Biochemist: The starting design is a nanobody: EVQLVESGGGLVQPGGSLRLSCTASGMFLGIIAMGWYRQAPGNQRELAATIESFGETDYADSVKGRFTISRDKNTVYLQMNSLKPEDTAVYYCHLLVFDNSSKKVDYWGQGTQVTVSS

Its target is a ChsH2 rubredoxin-like zinc ribbon domain-containing protein from Nitrososphaerota: MNFESELAQGKFFIPECTVCEKIVWPPAEFCNNCMGTVSLKKGDFMGKILEYSVHNEAYFCIVEIENTFRIMAKISEKPHIGQDVKISKCGINNGNYFFQVN

Predicted starting complex, target first:
Amino acid sequence: MNFESELAQGKFFIPECTVCEKIVWPPAEFCNNCMGTVSLKKGDFMGKILEYSVHNEAYFCIVEIENTFRIMAKISEKPHIGQDVKISKCGINNGNYFFQVN
Amino acid sequence: EVQLVESGGGLVQPGGSLRLSCTASGMFLGIIAMGWYRQAPGNQRELAATIESFGETDYADSVKGRFTISRDKNTVYLQMNSLKPEDTAVYYCHLLVFDNSSKKVDYWGQGTQVTVSS
């Protein structure tokens, strides 16, 4: 099971090393800390908005997931810095990951 | 450092077509939008087309139906069909990103001349 195939189906699973249990981001098959294999972790992951910006009346933000890694996401209503969010939609568009949070 | 490489401009007769491309390279957290702005002599730089990270596009009214913007990874393309003398301008690639410090930063290409003349 591979991160991009799940993401393309709208499923956000976090890659985690099966040996040292570190989150592996960007997604990879092997952990860069210990060379262990990486598996996908299902969960209700917490995000926090670190920054945001407006482009053509849409809000784009940087979200820190599980206090560990950062993604760029879209949010429908004006956010605030420090706001807690969760992934509501995700996928791959034109070869790029996309995320929406609420 | 972020770099933009533009190509595809030139001289074309009215009714002709050109395809511009622009590839972004460098370190950033994410591309918010890529697009093309144009500037004719004596005028202000104006939007031609943009595409944002979810694939939503926006076009100037003057180019709707004739120009199509598309994106593949870090490369943006502008397909320009049914070109008119009024489309003559320098076309600038525009890149809007969150950089590695989570700050919004924009970058501009050096510009590509498009000339539509009979």
């Amino acid at each position: 099971m591979n991160f991009e195939s799940e993401l393309a189906q709208g499923k956000f699973f976090i890659p985690e090393c099966t040996v040292c249990e570190k989150i592996v981001w960007p997604p990879a098959e092997f952990c860069n800390n210990c060379m262990g294999t990486v598996s996908l972790k299902k969960g209700d992951f917490m995000g926090k908005i670190l920054e945001y910006s407006v482009h053509n009346e849409a809000y784009f933000c940087i979200v820190e997931i599980e206090n560990t890694f950062r993604i760029m996401a879209k949010i429908s209503e004006k956010p605030h810095i420090g706001q807690d969010v969760k992934i509501s939609k995700c996928g791959i568009n034109n070869g790029n990951y996309f995320f929406q949070v609420n | 450092e972020v770099q933009l490489v533009e190509s595809g401009g030139g001289l074309v007769q009215p009714g002709g077509s050109l395809r511009l491309s622009c590839t972004a390279s460098g370190m950033f957290l994410g591309i918010i939008a890529m697009g093309w702005y144009r500037q004719a002599p004596g005028n202000q730089r104006e939007l031609a087309a943009t595409i944002e990270s979810f694939g939503e596009t926006d076009y100037a009214d003057s180019v709707k139906g004739r120009f199509t913007i598309s994106r593949d990874k870090n490369t943006v393309y502008l397909q320009m069909n049914s070109l008119k003398p009024e489309d003559t301008a320098v076309y600038y690639c525009h890149l809007l990103v969150f950089d590695n410090s989570s700050k919004k930063v924009d970058y501009w290409g050096q510009g590509t001349q498009v000339t539509v003349s009979s």

How does it sit?

Structural biologist: All structures and binding effects here are computed predictions, not measurements. Numbering is sequential along each chain, without an antibody scheme.

The nanobody lies across the target's strands. From CDR3, binder F98 contacts target Y52, S53, F60, C61, I62 and M72. From CDR2, binder F54 meets target F60, K74 and the target's own F98, with a backbone hydrogen bond to target N93. CDR1 rests against target H55, F60, I62 and R70.

Biochemist: What does L29I+I31L+A33R+I51L do in the binder?

Structural biologist: L29 lies against target I62 and R70, and A33 against target H55; I31 and I51 graze target M72 and N94, respectively. The predicted effect is strongly negative. I29 adds target I71, but R33 only brushes target H55 and N56, and the bonds to target K74 and N93 disappear. Arginine may fit poorly where alanine sits, though it isn't tested alone.

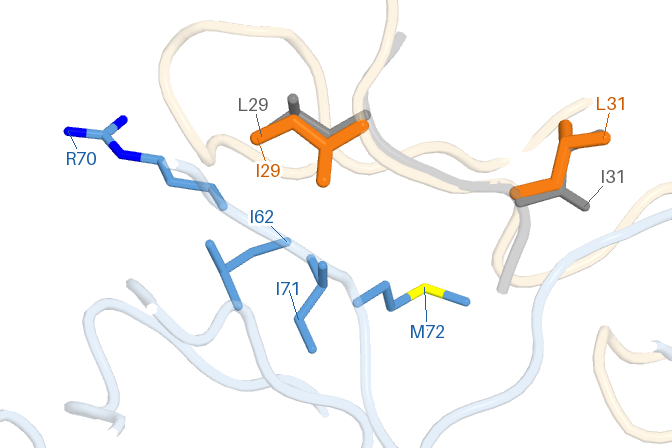
L29I and I31L, old side chains gray and new ones orange, with target I62, R70, I71 and M72 in blue. Dashes in these pictures mark polar contacts in a single prediction; the text goes by what most predictions agree on, which may be fewer bonds.

Biochemist: And G55M?

Structural biologist: G55, in CDR2, skims target N93 and N94. The predicted effect is neutral, so glycine stays. Methionine settles against target N93, but F54 loses its backbone hydrogen bond there, perhaps an even trade.

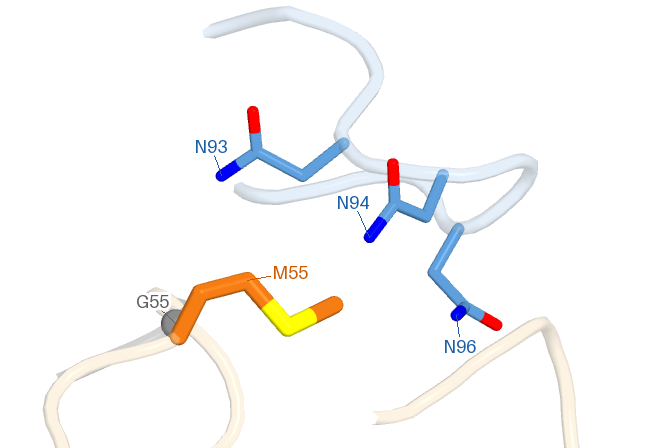
G55M beside target N93, N94 and N96.

Biochemist: What about T50Y+F54T+F98L+S102N?

Structural biologist: Besides both phenylalanines, this replaces T50, which grazes target H55 and N56, and S102, which touches target E51 and I62 and hydrogen-bonds to target R70. It is expected to hurt badly. No reliable binding arrangement emerges; losing both aromatic rings is a plausible cause.

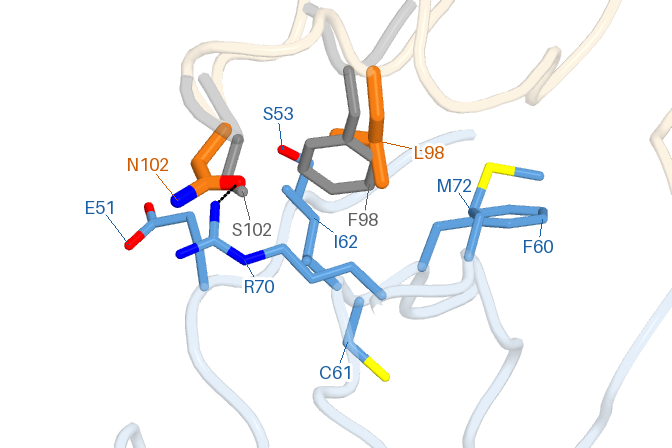
F98L and S102N with target F60, I62, R70 and M72.

Biochemist: How does N100S fare?

Structural biologist: N100, in CDR3, hardly reaches target R70. Predicted binding is about unchanged, and asparagine stays. Serine finds no lasting contact, suggesting this position contributes little.

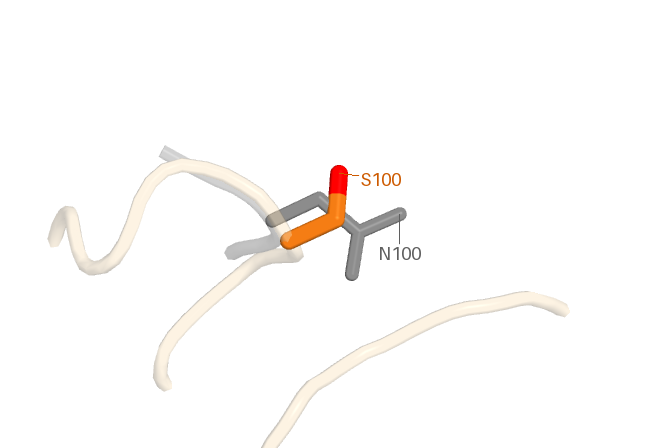
The binder's N100S change.

Biochemist: And I31Y+E52W+F54L+F98V?

Structural biologist: Both phenylalanines are replaced again, along with I31, near target M72, and E52, which touches target F60 and forms a salt bridge with target K74. The predicted effect is large and negative. The binder cannot be placed confidently. Smaller side chains may underfill the phenylalanine sites while tryptophan crowds its neighbors.

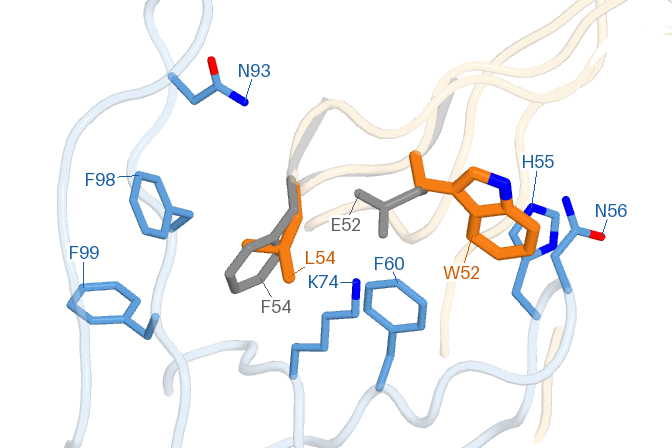
F54L and E52W overlaid on the earlier pose, near target H55, F60, K74 and F98.

Biochemist: What happens with I32P+I51K+F54H+F98M?

Structural biologist: I32 rests on target H55 and F60, I51 grazes target N94, and the phenylalanines share target F60. This is expected to hurt. H54 hydrogen-bonds to target F99's backbone, but M98 misses target Y52 and S53, and CDR3 loses hydrogen bonds to target S53 and R70. A looser CDR3 may be responsible.

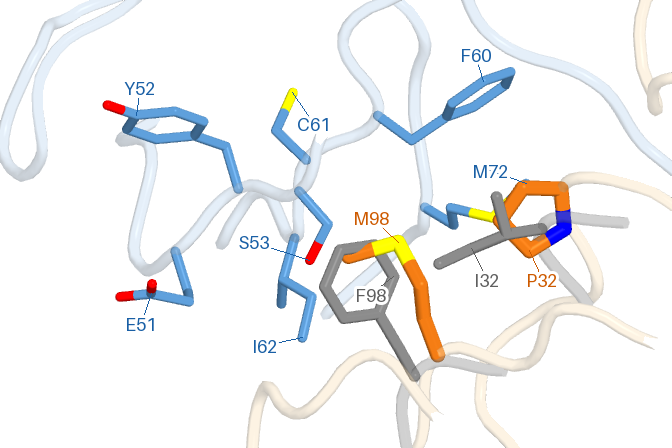
F98M and I32P with target Y52, S53, F60 and M72.

Biochemist: And E52D?

Structural biologist: E52 touches target F60 and pairs with target K74. Shortening it is expected to help, making this the best design so far. D52 keeps the F60 contact but lacks the salt bridge, so the contacts don't explain the gain.

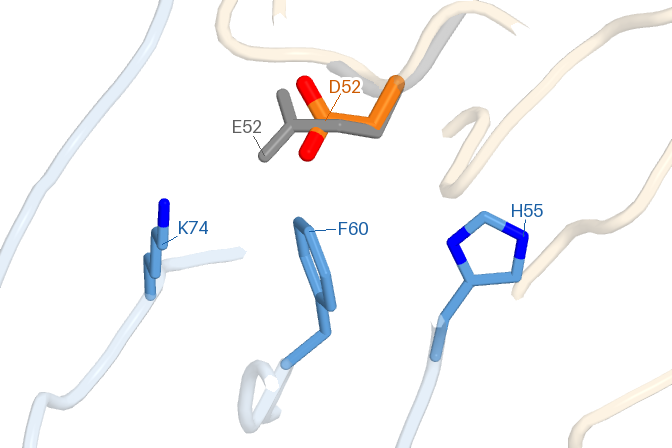
E52D beside target H55, F60 and K74.

Biochemist: With D52 in place, what does K104P do?

Structural biologist: K104, in CDR3, leans on target S53 and hydrogen-bonds to it. The predicted effect is positive, and the change is kept. Proline still contacts target S53, without the hydrogen bond, while F54 loses contact with target Q100. Proline's restricted backbone may steady the loop.

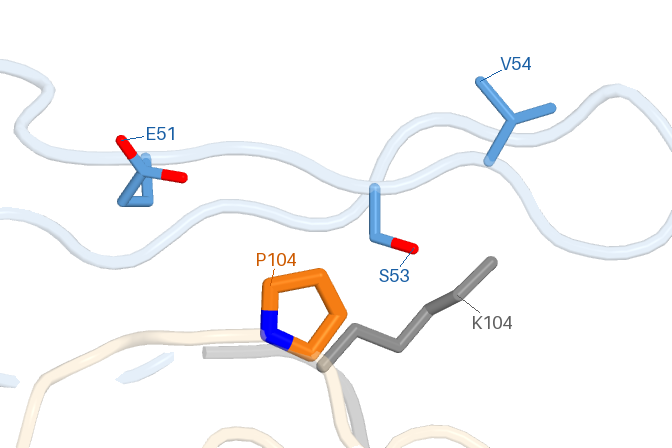
K104P near target E51, S53 and V54.

Biochemist: How about L29K+A33T+K103Y+P104L?

Structural biologist: L29 meets target I62 and R70, A33 target H55, and P104 target S53; K103 has no stable partner. The combination is expected to hurt greatly. K29 gains a salt bridge with target E51, yet both K29 and S102 lose target R70, and T33 scarcely reaches target H55. Lysine may be unwelcome beside that arginine, and losing proline may also cost.

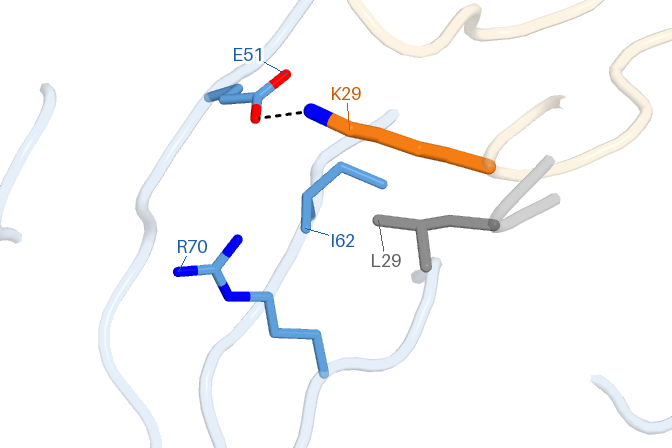
L29K with target E51, I62 and R70.

Biochemist: And S102F?

Structural biologist: S102 contacts target I62 and hydrogen-bonds to target R70. The predicted effect is strongly negative, so serine stays. The ring lies against target L50, E51 and R70, losing I62 and the hydrogen bond. In this setting, the new packing apparently cannot repay those losses.

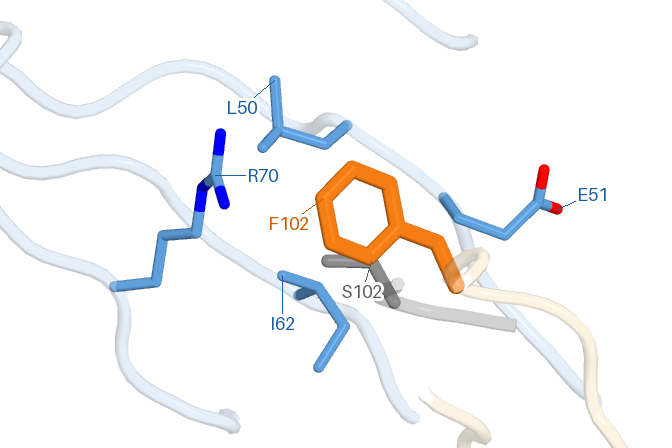
S102F among target L50, E51, I62 and R70.

Biochemist: What about L29F+G30V+D58N+S102F?

Structural biologist: L29 and S102 share target I62 and R70; G30 grazes target M72, and D58 target N56. Together these changes are expected to help, giving a new best design so far. F29 and F102 both contact target I62 and R70, with F102 also reaching target L50. V30 meets target M72, and N58 hydrogen-bonds to target N56.

Elsewhere, D52 gains a salt bridge with target K74 and F54 adds target M72 and A73, though I32 leaves target H55 and framework K73 loses its backbone bond to target N94. Since S102F alone is unfavorable, its companions may accommodate the ring or outweigh its cost.

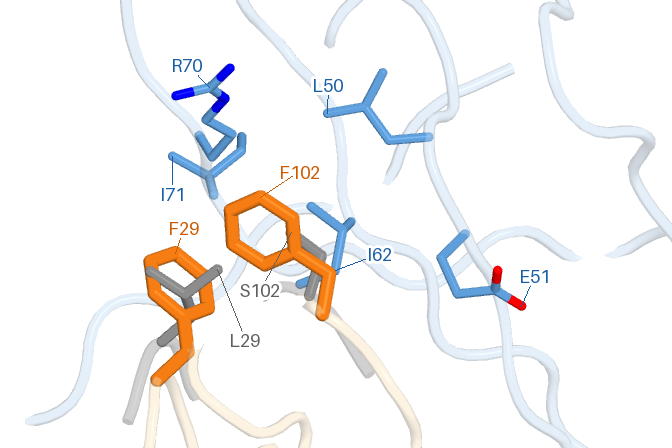
S102F and L29F with target L50, I62 and R70.

Biochemist: From there, what does I31A do?

Structural biologist: I31 only brushes target M72. No real difference is predicted, and isoleucine stays. Alanine brushes the same residue, so the larger side chain probably adds little.

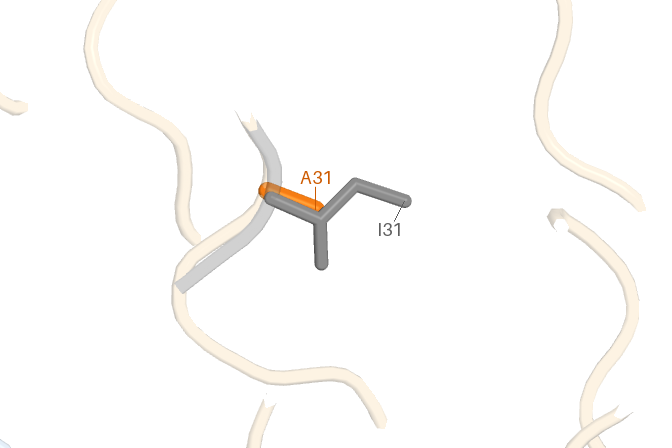
The binder's I31A change.

Biochemist: And its neighbor, I32Y?

Structural biologist: I32 sits against target F60. This is expected to hurt severely. No dependable placement emerges, possibly because tyrosine is too bulky for the space.

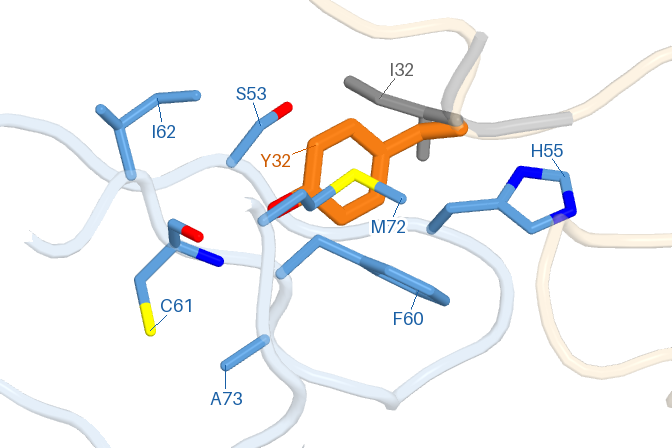
I32Y overlaid on the earlier pose, near target H55, F60 and M72.

Biochemist: What does F29I do?

Structural biologist: F29 covers target I62 and R70. The predicted effect is negative. Isoleucine holds no steady contact; its shorter, branched side chain probably lacks the ring's reach here.

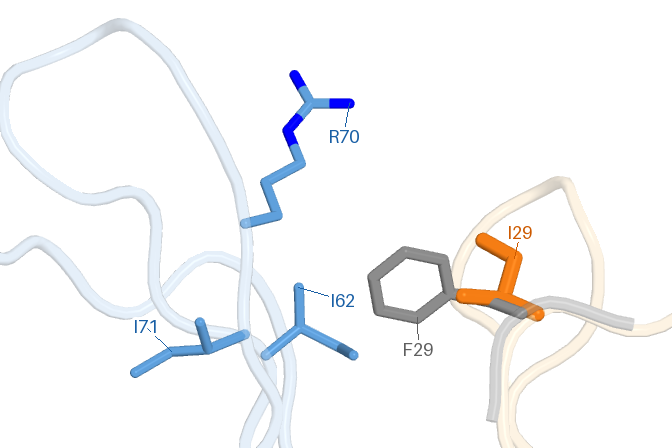
F29I beside target I62, R70 and I71.

Biochemist: And V30G?

Structural biologist: V30 presses on target M72. Restoring glycine is expected to hurt. Despite some new contacts elsewhere, G30 hardly meets target M72, D52 loses its salt bridge, and F54 loses target M72 and A73. This trial isolates a contribution from valine, which may help seat CDR2 as well as burying nonpolar surface.

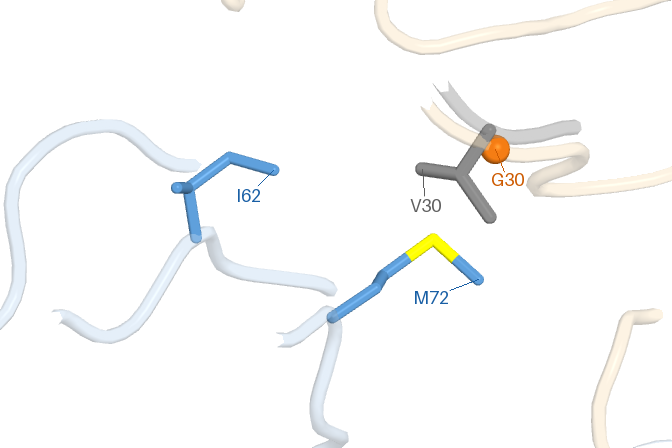
V30G with target I62 and M72.

Biochemist: How does F29Y+F54L+L96N+P104Y fare?

Structural biologist: F29 contacts target I62 and R70, and F54 target F60, M72, A73, K74 and F98. L96 skims target H55, while P104 meets target E51 and S53. A large negative effect is predicted. The binding geometry becomes uncertain; losing F54's ring or proline's rigidity could contribute.

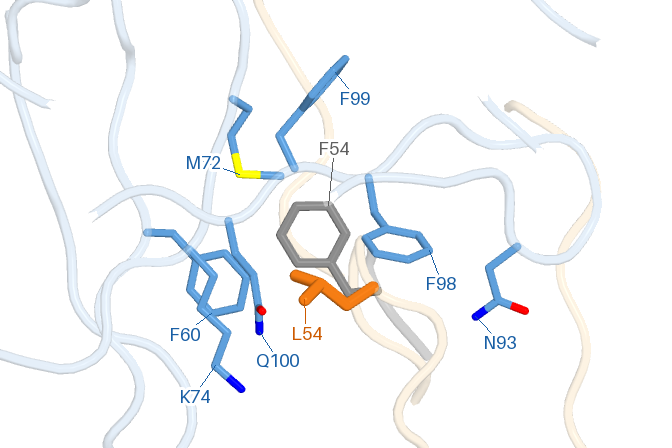
F54L among target F60, M72, K74 and F98.

Biochemist: And I32M+T50Q+F98Y+F102N?

Structural biologist: I32 touches target F60, T50 target H55, and F102 target L50, I62 and R70; binder F98 spans the patch around target F60 and I62. This is expected to hurt substantially. There is no trustworthy pose to inspect, but polar groups may be costly in these packed positions.

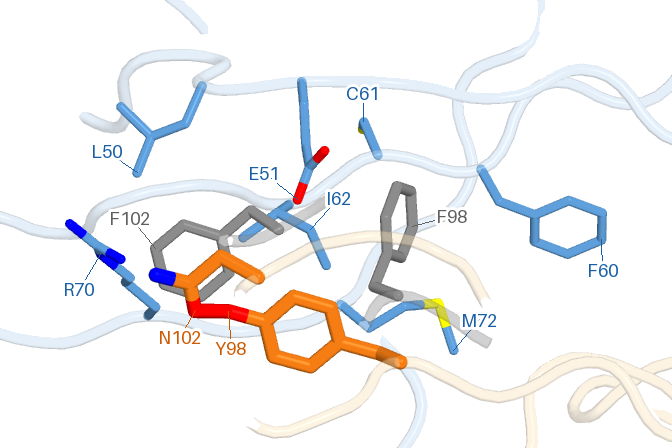
F98Y and F102N with target L50, F60, I62 and R70.

Biochemist: Which design is best overall?

Structural biologist: The one carrying L29F+G30V+E52D+D58N+S102F+K104P, predicted to be far better than the start, with a confidently modelled interface: EVQLVESGGGLVQPGGSLRLSCTASGMFFVIIAMGWYRQAPGNQRELAATIDSFGETNYADSVKGRFTISRDKNTVYLQMNSLKPEDTAVYYCHLLVFDNSFKPVDYWGQGTQVTVSS

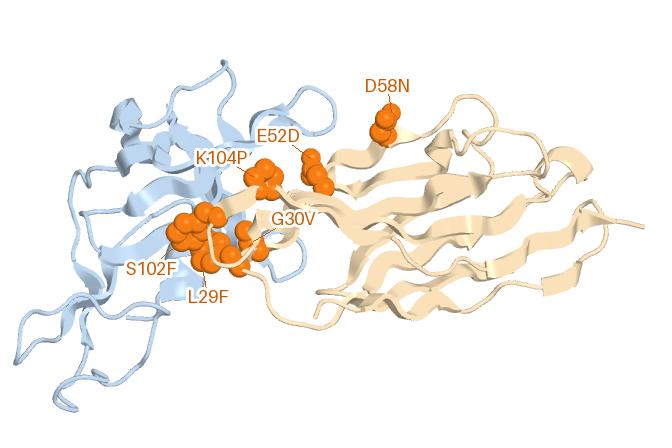
The final complex, target pale blue and binder pale orange, with changed side chains as orange spheres.

Biochemist: What does this target want from a binder?

Structural biologist: The predictions favor hydrophobic coverage around target F60, I62 and M72. Binder F54 and F98 make the broadest contacts, and every trial replacing either fares worse, though always alongside other changes. In CDR1, they favor phenylalanine over isoleucine at 29, valine over glycine at 30, and isoleucine over tyrosine at 32.

Around that core, they favor short, acidic D52 near target K74 and rigid P104 against target S53. Small A33 and T50 sit against target H55, and N58 hydrogen-bonds to target N56, though none is tested alone. F102 is supported only with its companion changes, while binder positions 31, 55 and 100 tolerate the single changes tried.

They argue against extra bulk at 32 and, less certainly, positive charge at 29 or 33. An added contact or salt bridge does not by itself promise better predicted binding.